The starting design was a helical minibinder of 93 residues, and its target was a bacterial response regulatory domain-containing protein.

Target sequence: MRILLADDQKRTRQSLKALLSTSLPGAEIWEAGDGAEALKLAEEIRPRLVVMDIRMPELDGLAATRQIKSRWPEIKVLALSMYRDRQEEALAAGADLFVSKGESPECLLAALSSLL

Starting binder sequence: HKKKKLSKEELEKLDKEYRKIFKKIIKEEGDDEESKVVFKWLLYVMRKAIEGKENIDLRLDILKEIVSDLKKESGNELFDELLDILDILRKNR

This is the structural model for those sequences.
């Protein structure tokens, strides 16, 4: 099972990878540092799930989410953000769920499990 | 002949030390909201590695890899103290 993590903050992306790798030991974790790379990898590896930081530079996470869901609606997108007020934008872009980075790790993991 | 194991008390002491070192890293490198999220996720991972009954070695190896990557990015020597704790756990499980 392939999961794509898209976040431009390397330290945040690495800690999220640690969280997911230890909670989902059978998952292959792929990484993208911006929205353009996320879109390219979504096409190449066809992940089951994308965890998308919606504030990434170049092609922001909202634009990447729209393009991924338009082209491959079967790919699940969990939008992740420091800011809860981005929820409506993420869902309008096609994200299947939204989670604030401020939530507990249990909350994030439960949301992920609901999409797998 | 029995394998040496860390007691529950020893494990909790190492977890507390791990948490203390992360707080110090954040204080030295910045305590912004994003850094607090990083801290929260890595503490959760450590907690789960300590609570685990199976595949403890795999969980500790994953955590060590991630902490090593964080050290390379920041260069902060306090990450070496975290790696030392993880080595103790890995050797004495």
């Amino acid at each position: 099972m392939r999961i794509l993590l898209a976040d431009d903050q390397k330290r945040t992306r690495q800690s999220l990878k640690a969280l997911l790798s230890t909670s989902l030991p059978g998952a292959e974790i792929w990484e993208a540092g911006d929205g353009a790379e996320a879109l390219k990898l979504a096409e190449e590896i066809r992940p089951r799930l994308v965890v998308m930081d919606i504030r990434m530079p170049e092609l922001d996470g909202l634009a990447a989410t729209r393009q991924i869901k338009s082209r491959w609606p079967e790919i699940k997108v969990l939008a992740l953000s420091m800011y809860r007020d981005r929820q409506e934008e993420a869902l309008a872009a096609g994200a299947d769920l939204f989670v604030s980075k401020g939530e507990s790790p249990e909350c994030l993991l439960a949301a992920l499990s609901s999409l797998l | 002949h029995k394998k040496k194991k860390l007691s529950k008390e020893e494990l909790e002491k190492l977890d507390k030390e791990y948490r203390k070192i992360f707080k110090k890293i954040i204080k030295e490198e910045g305590d912004d909201e994003e850094s607090k999220v990083v801290f929260k996720w890595l503490l959760y991972v450590m907690r789960k590695a300590i609570e685990g009954k199976e595949n403890i070695d795999l969980r500790l190896d994953i955590l060590k890899e991630i902490v090593s990557d964080l050290k390379k990015e920041s260069g902060n020597e306090l990450f070496d103290e975290l790696l030392d704790i993880l080595d103790i756990l890995r050797k004495n499980r």

All structures and binding outcomes described here were predicted by computer, and none was measured. Residues belong to the binder unless marked as the target's.

The binder rested mainly on its second helix. W41 lay among target T12, S15, L16, L19, K101, P105 and L108, flanked by V37, V38, Y44 and V45. E34 formed a salt bridge with target K101, while K40 hydrogen-bonded to the backbone of the target's 101–103 loop. The first and third helices supplied E29 and E73, both paired with target R11. Each mutant was built from, and compared with, the best design so far, called the reference, which was initially this starting design.

## Mutant 1: K40S, V45T

Together, K40S and V45T reduced predicted binding. Serine was too short to make the lysine's hydrogen bonds to the backbone of target K101, G102 and E103. The more polar threonine kept V45's contact with target T22 but lost target A18 and L19. Either loss could have mattered, and neither mutation was kept.

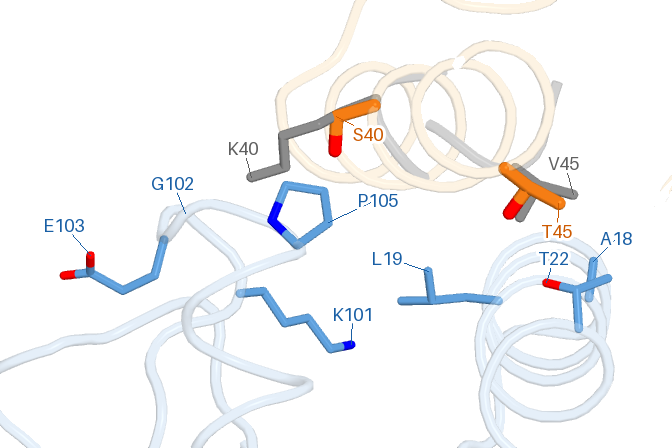
K40S and V45T near target A18, L19, T22 and K101–E103, with old side chains in gray, new ones in orange and target residues in blue. Throughout, dashed lines are the polar contacts of just the one model drawn; the discussion ignores those that don't recur across predictions.

## Mutant 2: E29L, K40A, F79S

The sequence containing E29L, K40A and F79S was predicted to bind more loosely. Leucine could not preserve E29's salt bridge with target R11, and alanine, like serine, gave up K40's hydrogen bonds. F79 had only grazed target R11, although its replacement may have disturbed the binder's own packing. New contacts with target T22 and P25 apparently did not compensate, and the reference stood.

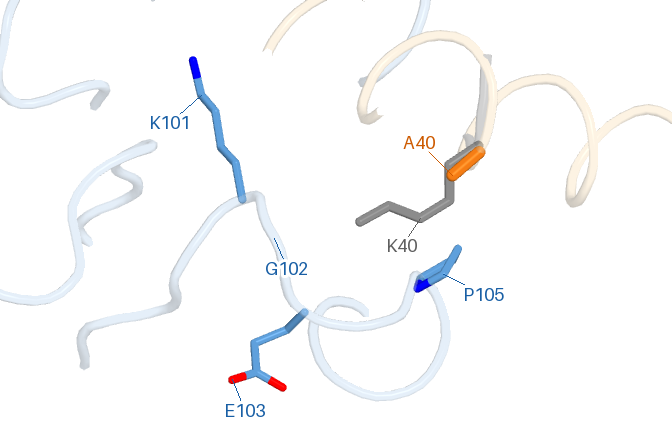
K40A beside target K101, G102, E103 and P105.

## Mutant 3: Y44H, S74Q

Once Y44H and S74Q were introduced, the modelled interaction remained about as strong. Histidine retained the tyrosine's contacts with target L19, P105 and E106, but missed target L109. Position 74 stayed marginal. K40 lost some hydrogen bonds while R47 gained a salt bridge with target E106, so gains may have balanced losses. The reference was retained.

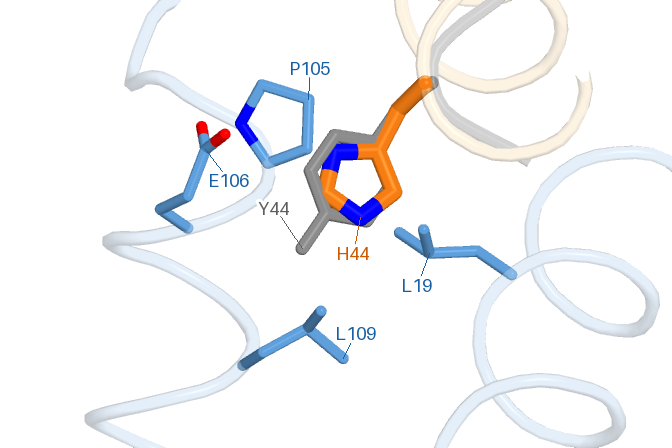
Y44H among target L19, P105, E106 and L109.

## Mutant 4: V38I, Y44L

According to the prediction, V38I and Y44L made the binder worse at holding the target. Isoleucine met the same target residues as valine: R11, T12 and S15. Leucine lost target L109, and K40 lost hydrogen bonds, much as in the histidine mutant. The different outcome might reflect the missing flat ring, the absent R47 salt bridge or crowding at position 38. Both mutations were discarded.

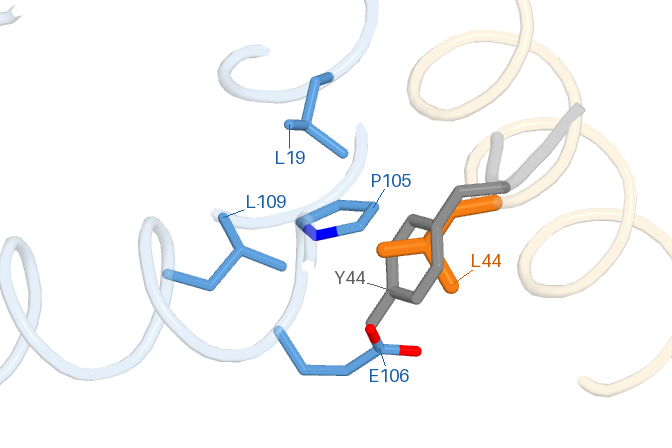
Y44L with target L19, P105, E106 and L109.

## Mutant 5: Y44R, D69N

Compared with the reference, the binder carrying Y44R and D69N showed a large loss of predicted affinity. Arginine left the tyrosine's largely hydrophobic site for target S104 and the backbone of target G102, and the whole binder shifted. N69 only brushed target Q14 and A18. A flexible, charged side chain was probably a poor substitute for the ring, and the mutant was dropped.

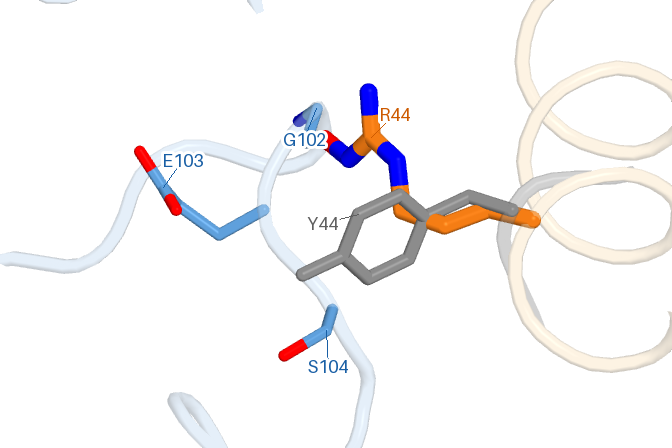
Y44R near target G102, E103 and S104, with the old binder superimposed on the new pose.

## Mutant 6: E33R, R59K

Applying E33R and R59K yielded a binder predicted to be roughly equivalent to the reference. R33 kept the contact with target M82 and added a hydrogen bond to its backbone. K59 settled against target T22, and R47 paired with target E106. These additions brought no clear benefit, perhaps because exposed polar groups must trade away bonds to water. Neither mutation was adopted.

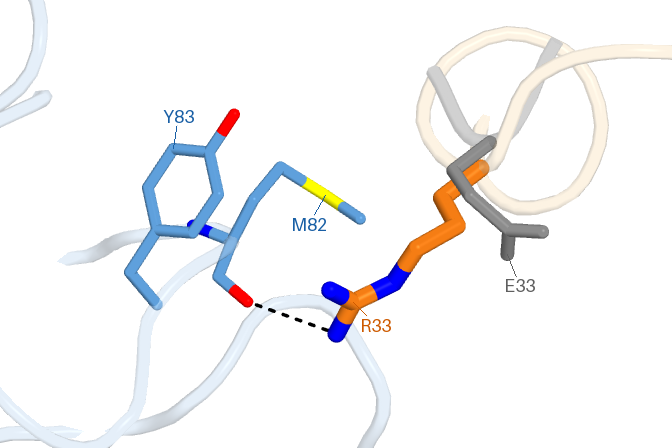
E33R beside target M82 and Y83.

## Mutant 7: V45A, R59Q, D69N

The combination of V45A, R59Q and D69N improved predicted binding. Alanine gave up target L19 but kept target A18 and T22. Q59 rested against target T22, which arginine had scarcely reached, and K48 and L63 joined it there. W41 exchanged target P105 for target L80, while N69 remained peripheral. A smaller residue at position 45 may have let the helices seat more closely, although no mutation was tested alone. This mutant became the reference.

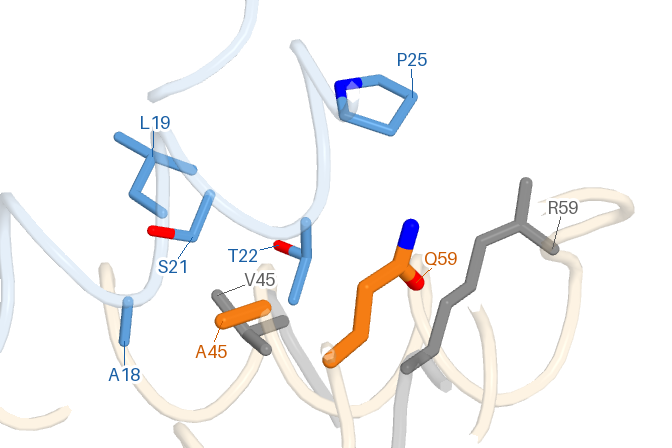
V45A and R59Q near target A18, L19, S21, T22 and P25.

## Mutant 8: W41R, Q59K

The sequence containing W41R and Q59K bound about as tightly as the reference in the model. Arginine retained target S15, L16 and L19 and hydrogen-bonded to that serine, but lost the tryptophan's other contacts. V37 also left target M82 and K101. K59 added a hydrogen bond to the backbone of target T22. Arginine's long hydrocarbon stem and the new bonds may have offset the missing ring. The reference was unchanged.

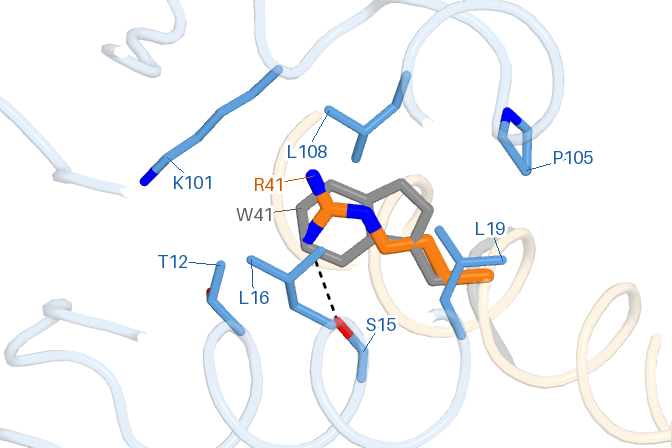
W41R among target T12, S15, L16, L19, K101, P105 and L108.

## Mutant 9: W41Q, A45K

With W41Q and A45K, the predicted interaction weakened sharply. The binder could no longer be placed reliably, so its new contacts were unknown. Glutamine offered less nonpolar surface to target L16 and L19 than tryptophan or arginine, and lysine may have been too long for the space beside target A18 and T22. The pair was rejected.

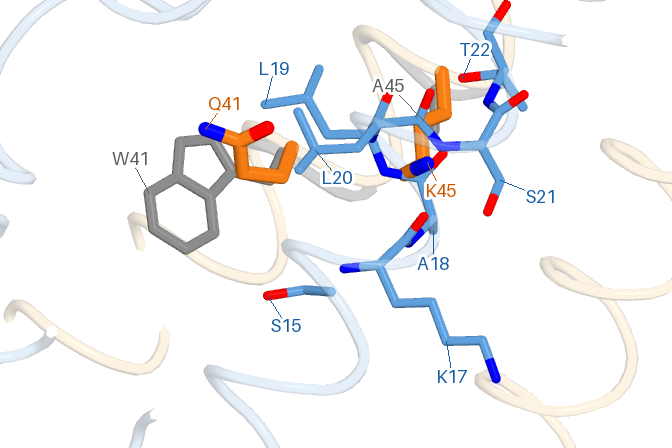
W41Q and A45K near target S15 and K17–T22, superimposed on the reference pose.

## Mutant 10: E34L, V37A, A45V

According to the prediction, E34L, V37A and A45V left the binder far worse at holding the target. No dependable pose emerged. Leucine could not reproduce E34's hydrogen bond to target T12, and alanine offered less surface than V37 to target M82 and K101. Valine at position 45 had been compatible with the starting pose, which cast more suspicion on the other mutations. None was kept.

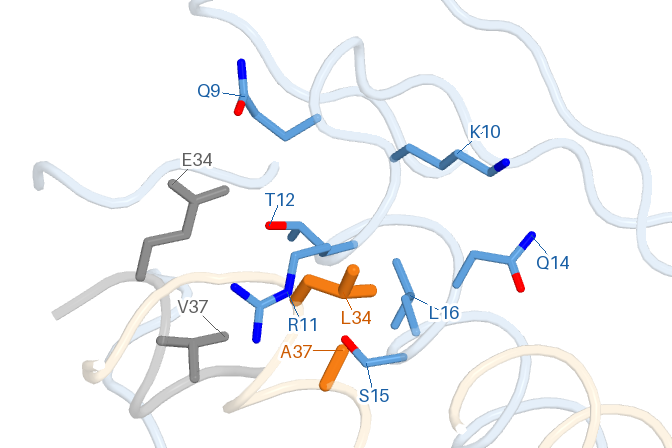
E34L and V37A near target Q9–T12 and Q14–L16, superimposed on the reference pose.

## Mutant 11: D32T, E73D

The binder carrying D32T and E73D showed a gain in predicted affinity. Loop position 32 made no lasting target contact before or after. The shorter D73 drew back from target R11, and E29 lost its salt bridge to that arginine. The contacts did not explain the gain, but they suggested that pairing with target R11 was dispensable. This mutant became the reference.

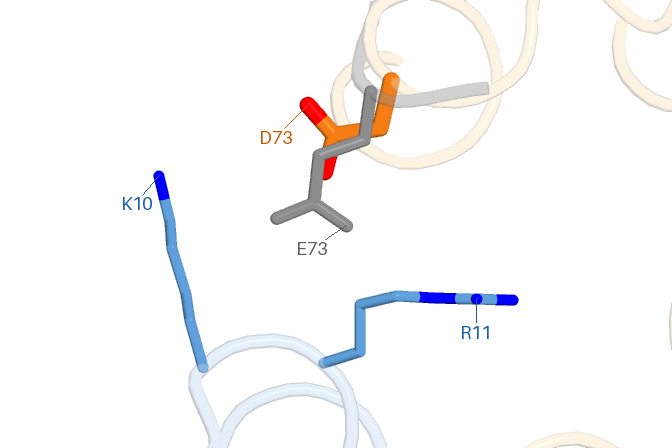
E73D beside target K10 and R11.

## Mutant 12: E17K, I66A

Applying E17K and I66A yielded a tighter binder in the model. Position 17, in the first helix, stayed away from the target. Alanine at position 66 kept target Q14 and released target A18, while I62 gained target K17 and A18, and L63 also reached target A18. Removing bulk plausibly let the third helix lie closer, though the charge reversal could also have contributed. Both mutations were carried into the new reference.

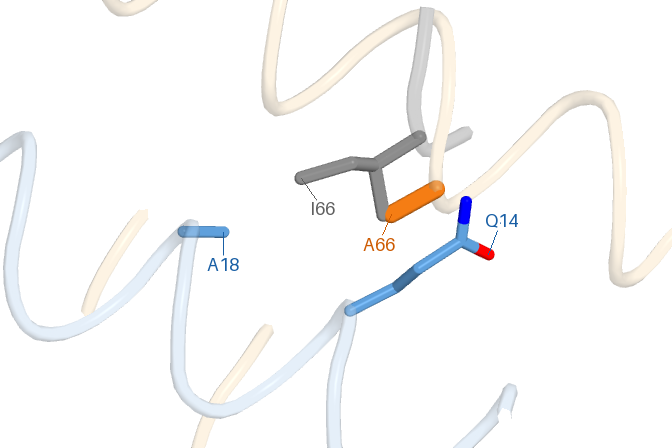
I66A next to target Q14 and A18.

## Mutant 13: E10K, V38I, Y44L

Adding E10K, V38I and Y44L greatly reduced predicted binding. The binder's placement became uncertain. E10 had lain outside the interface, whereas V38 had fitted against target R11, T12 and S15, and Y44 had bridged target L19 and the helix beginning at target P105. The interface mutations were thus the likelier cause, and the reference stood.

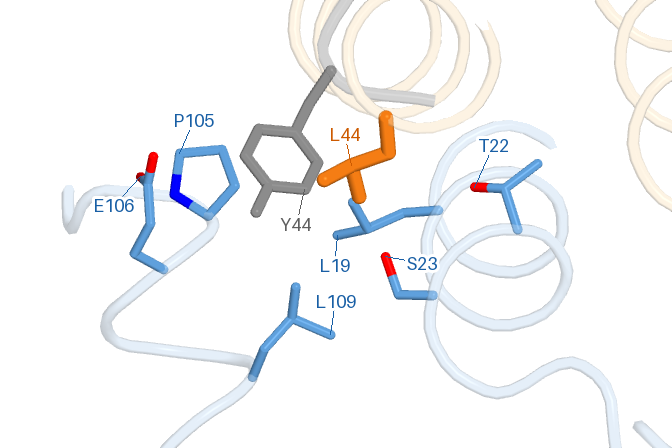
Y44L near target L19, T22, S23, P105, E106 and L109, with the mutant overlaid on the reference pose.

## Mutant 14: V38I, Y44L

The sequence containing just V38I and Y44L was predicted to bind far more loosely. Again the model found no convincing arrangement, so E10K had not been needed for the loss. The pair cost more here than in the starting design, perhaps because a closer fit left less tolerance for changes in shape. It was not retained.

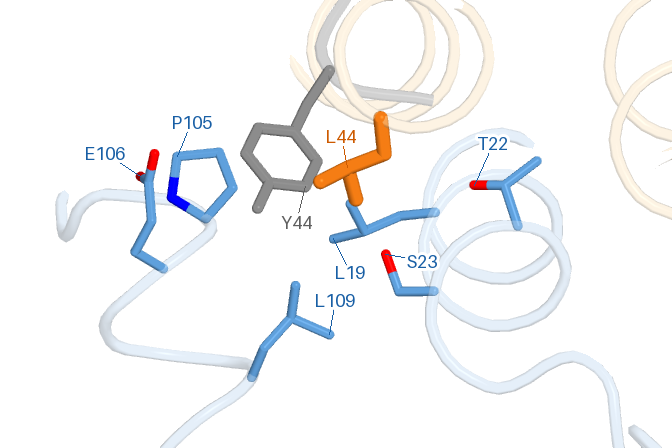
Y44L overlaid on the reference pose beside target L19, T22, S23, P105, E106 and L109.

## Mutant 15: L11K, I62L, N69D

Once L11K, I62L and N69D were introduced, the computed interaction became much weaker. D69 kept the hydrogen bond that N69 had by now formed with target Q14, and added a salt bridge with target K10. However, L62 lost target A18, and A66 lost target Q14. Position 11 made no target contact, but a lysine there may have unsettled the binder's fold. The modest contact changes did not readily explain so large a loss, and the mutant was discarded.

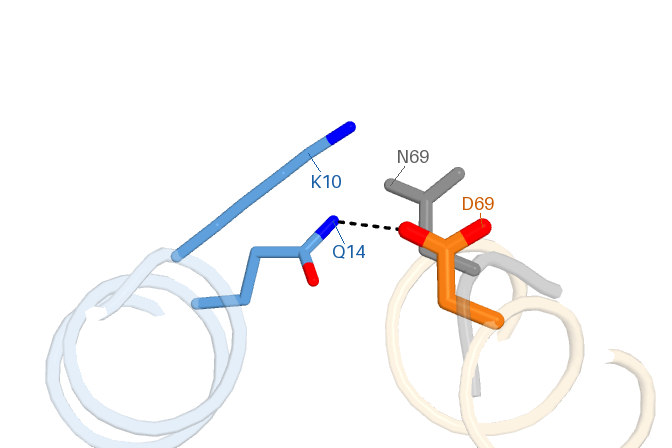
N69D beside target K10 and Q14.

## Mutant 16: E34A, K48R, L63G

The prediction made the binder with E34A, K48R and L63G much worse at holding the target. Its position could not be established. In the reference, E34 hydrogen-bonded to target T12 and paired with target R55 and K101, none of which alanine could do. Glycine removed the side chain lying against target A18 and may have destabilized the helix, while K48R conserved the charge beside target T22. The reference was kept.

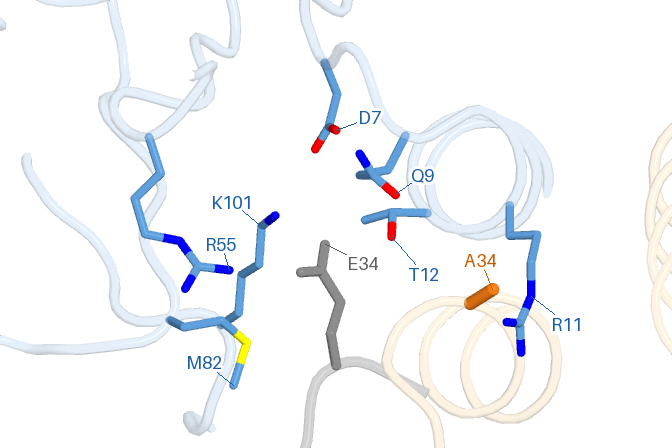
E34A near target D7, Q9, R11, T12, R55, M82 and K101, superimposed on the reference pose.

## Mutant 17: E34Q, L63A

The binder carrying E34Q and L63A showed a steep loss of predicted affinity. It too lacked a reliable pose. Glutamine preserved the size of glutamate and could hydrogen-bond, but could not form salt bridges with target R55 and K101. This hinted that the charge mattered despite the nearby acidic target D7, although trimming L63 away from target A18 could also have been responsible. Neither mutation was adopted.

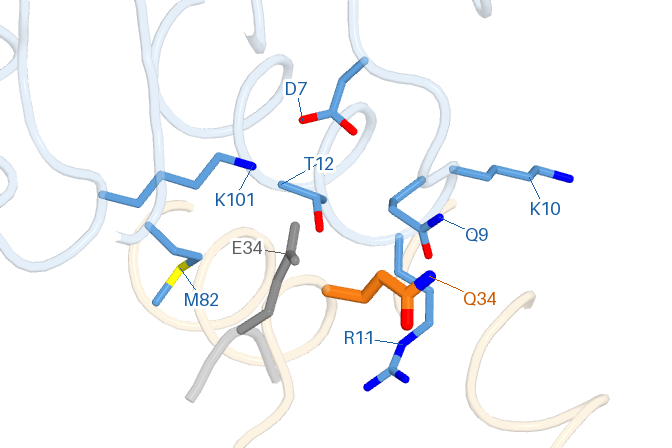
E34Q near target D7, Q9–T12, M82 and K101, superimposed on the reference pose.

## Mutant 18: Y44L, A49G

Applying Y44L and A49G yielded a far looser binder in the prediction. No trustworthy complex was obtained. Leucine again replaced the ring spanning target L19, P105, E106 and L109, this time without V38I, which strengthened the case against Y44L. Yet A49, though barely in reach of target T22, belonged to the main binding helix, which glycine could have loosened. The reference stood.

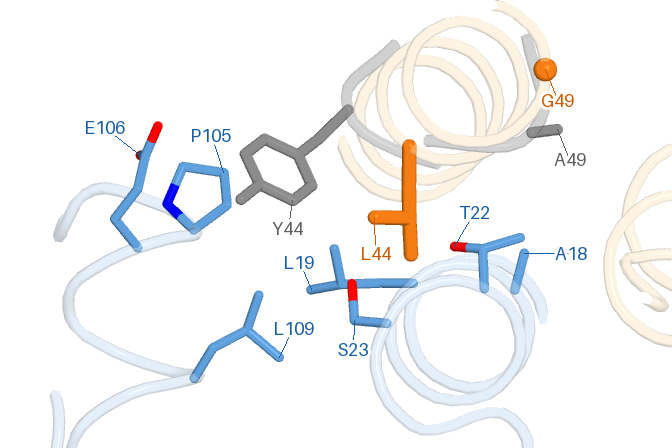
Y44L and A49G near target A18, L19, T22, S23, P105, E106 and L109, superimposed on the reference pose.

## The resulting design

The best design was mutant 12, which carried E17K, D32T, V45A, R59Q, I66A, D69N and E73D. It was predicted to bind far better than the starting design, with a confidently modelled interface.

Final binder sequence: HKKKKLSKEELEKLDKKYRKIFKKIIKEEGDTEESKVVFKWLLYAMRKAIEGKENIDLQLDILKEAVSNLKKDSGNELFDELLDILDILRKNR

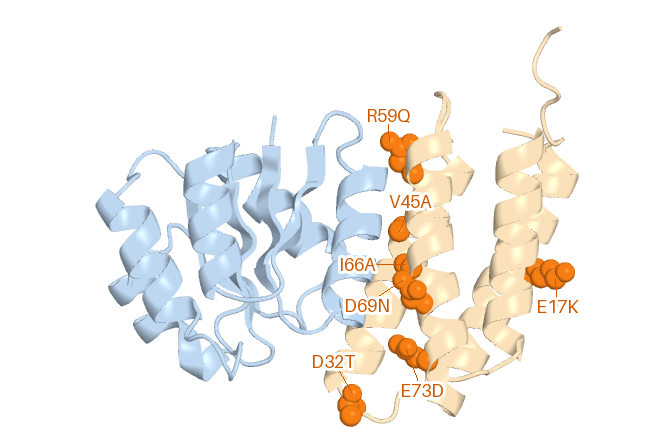
The whole final complex, with the target in pale blue, the binder in pale orange and side chains that differ from the start as orange spheres.

## What the target wanted

Because mutations came in groups, the preferences at individual positions remained inferences. The predictions favored a second helix with glutamate at position 34 for target T12, R55 and K101, valines at 37 and 38, and lysine at 40 to reach the backbone of the target's 101–103 loop. Position 41 suited a large side chain against target L16 and L19, with tryptophan retained and arginine tolerated alongside Q59K. Position 44 suited an aromatic ring, tyrosine or possibly histidine, between target L19 and P105.

Along the target helix bearing Q14, A18 and T22, the predictions favored alanines at binder positions 45 and 66, with I62 and L63 supplying hydrophobic contact and Q59 and N69 at the polar edges. They disfavored combinations that neutralized E34, shortened K40 or L63, put leucine or arginine at 44, paired W41Q with A45K, or placed glycine in the binding helices. Extra salt bridges at the rim were no guarantee of better predicted binding, which seemed to depend more on a close fit between the helices.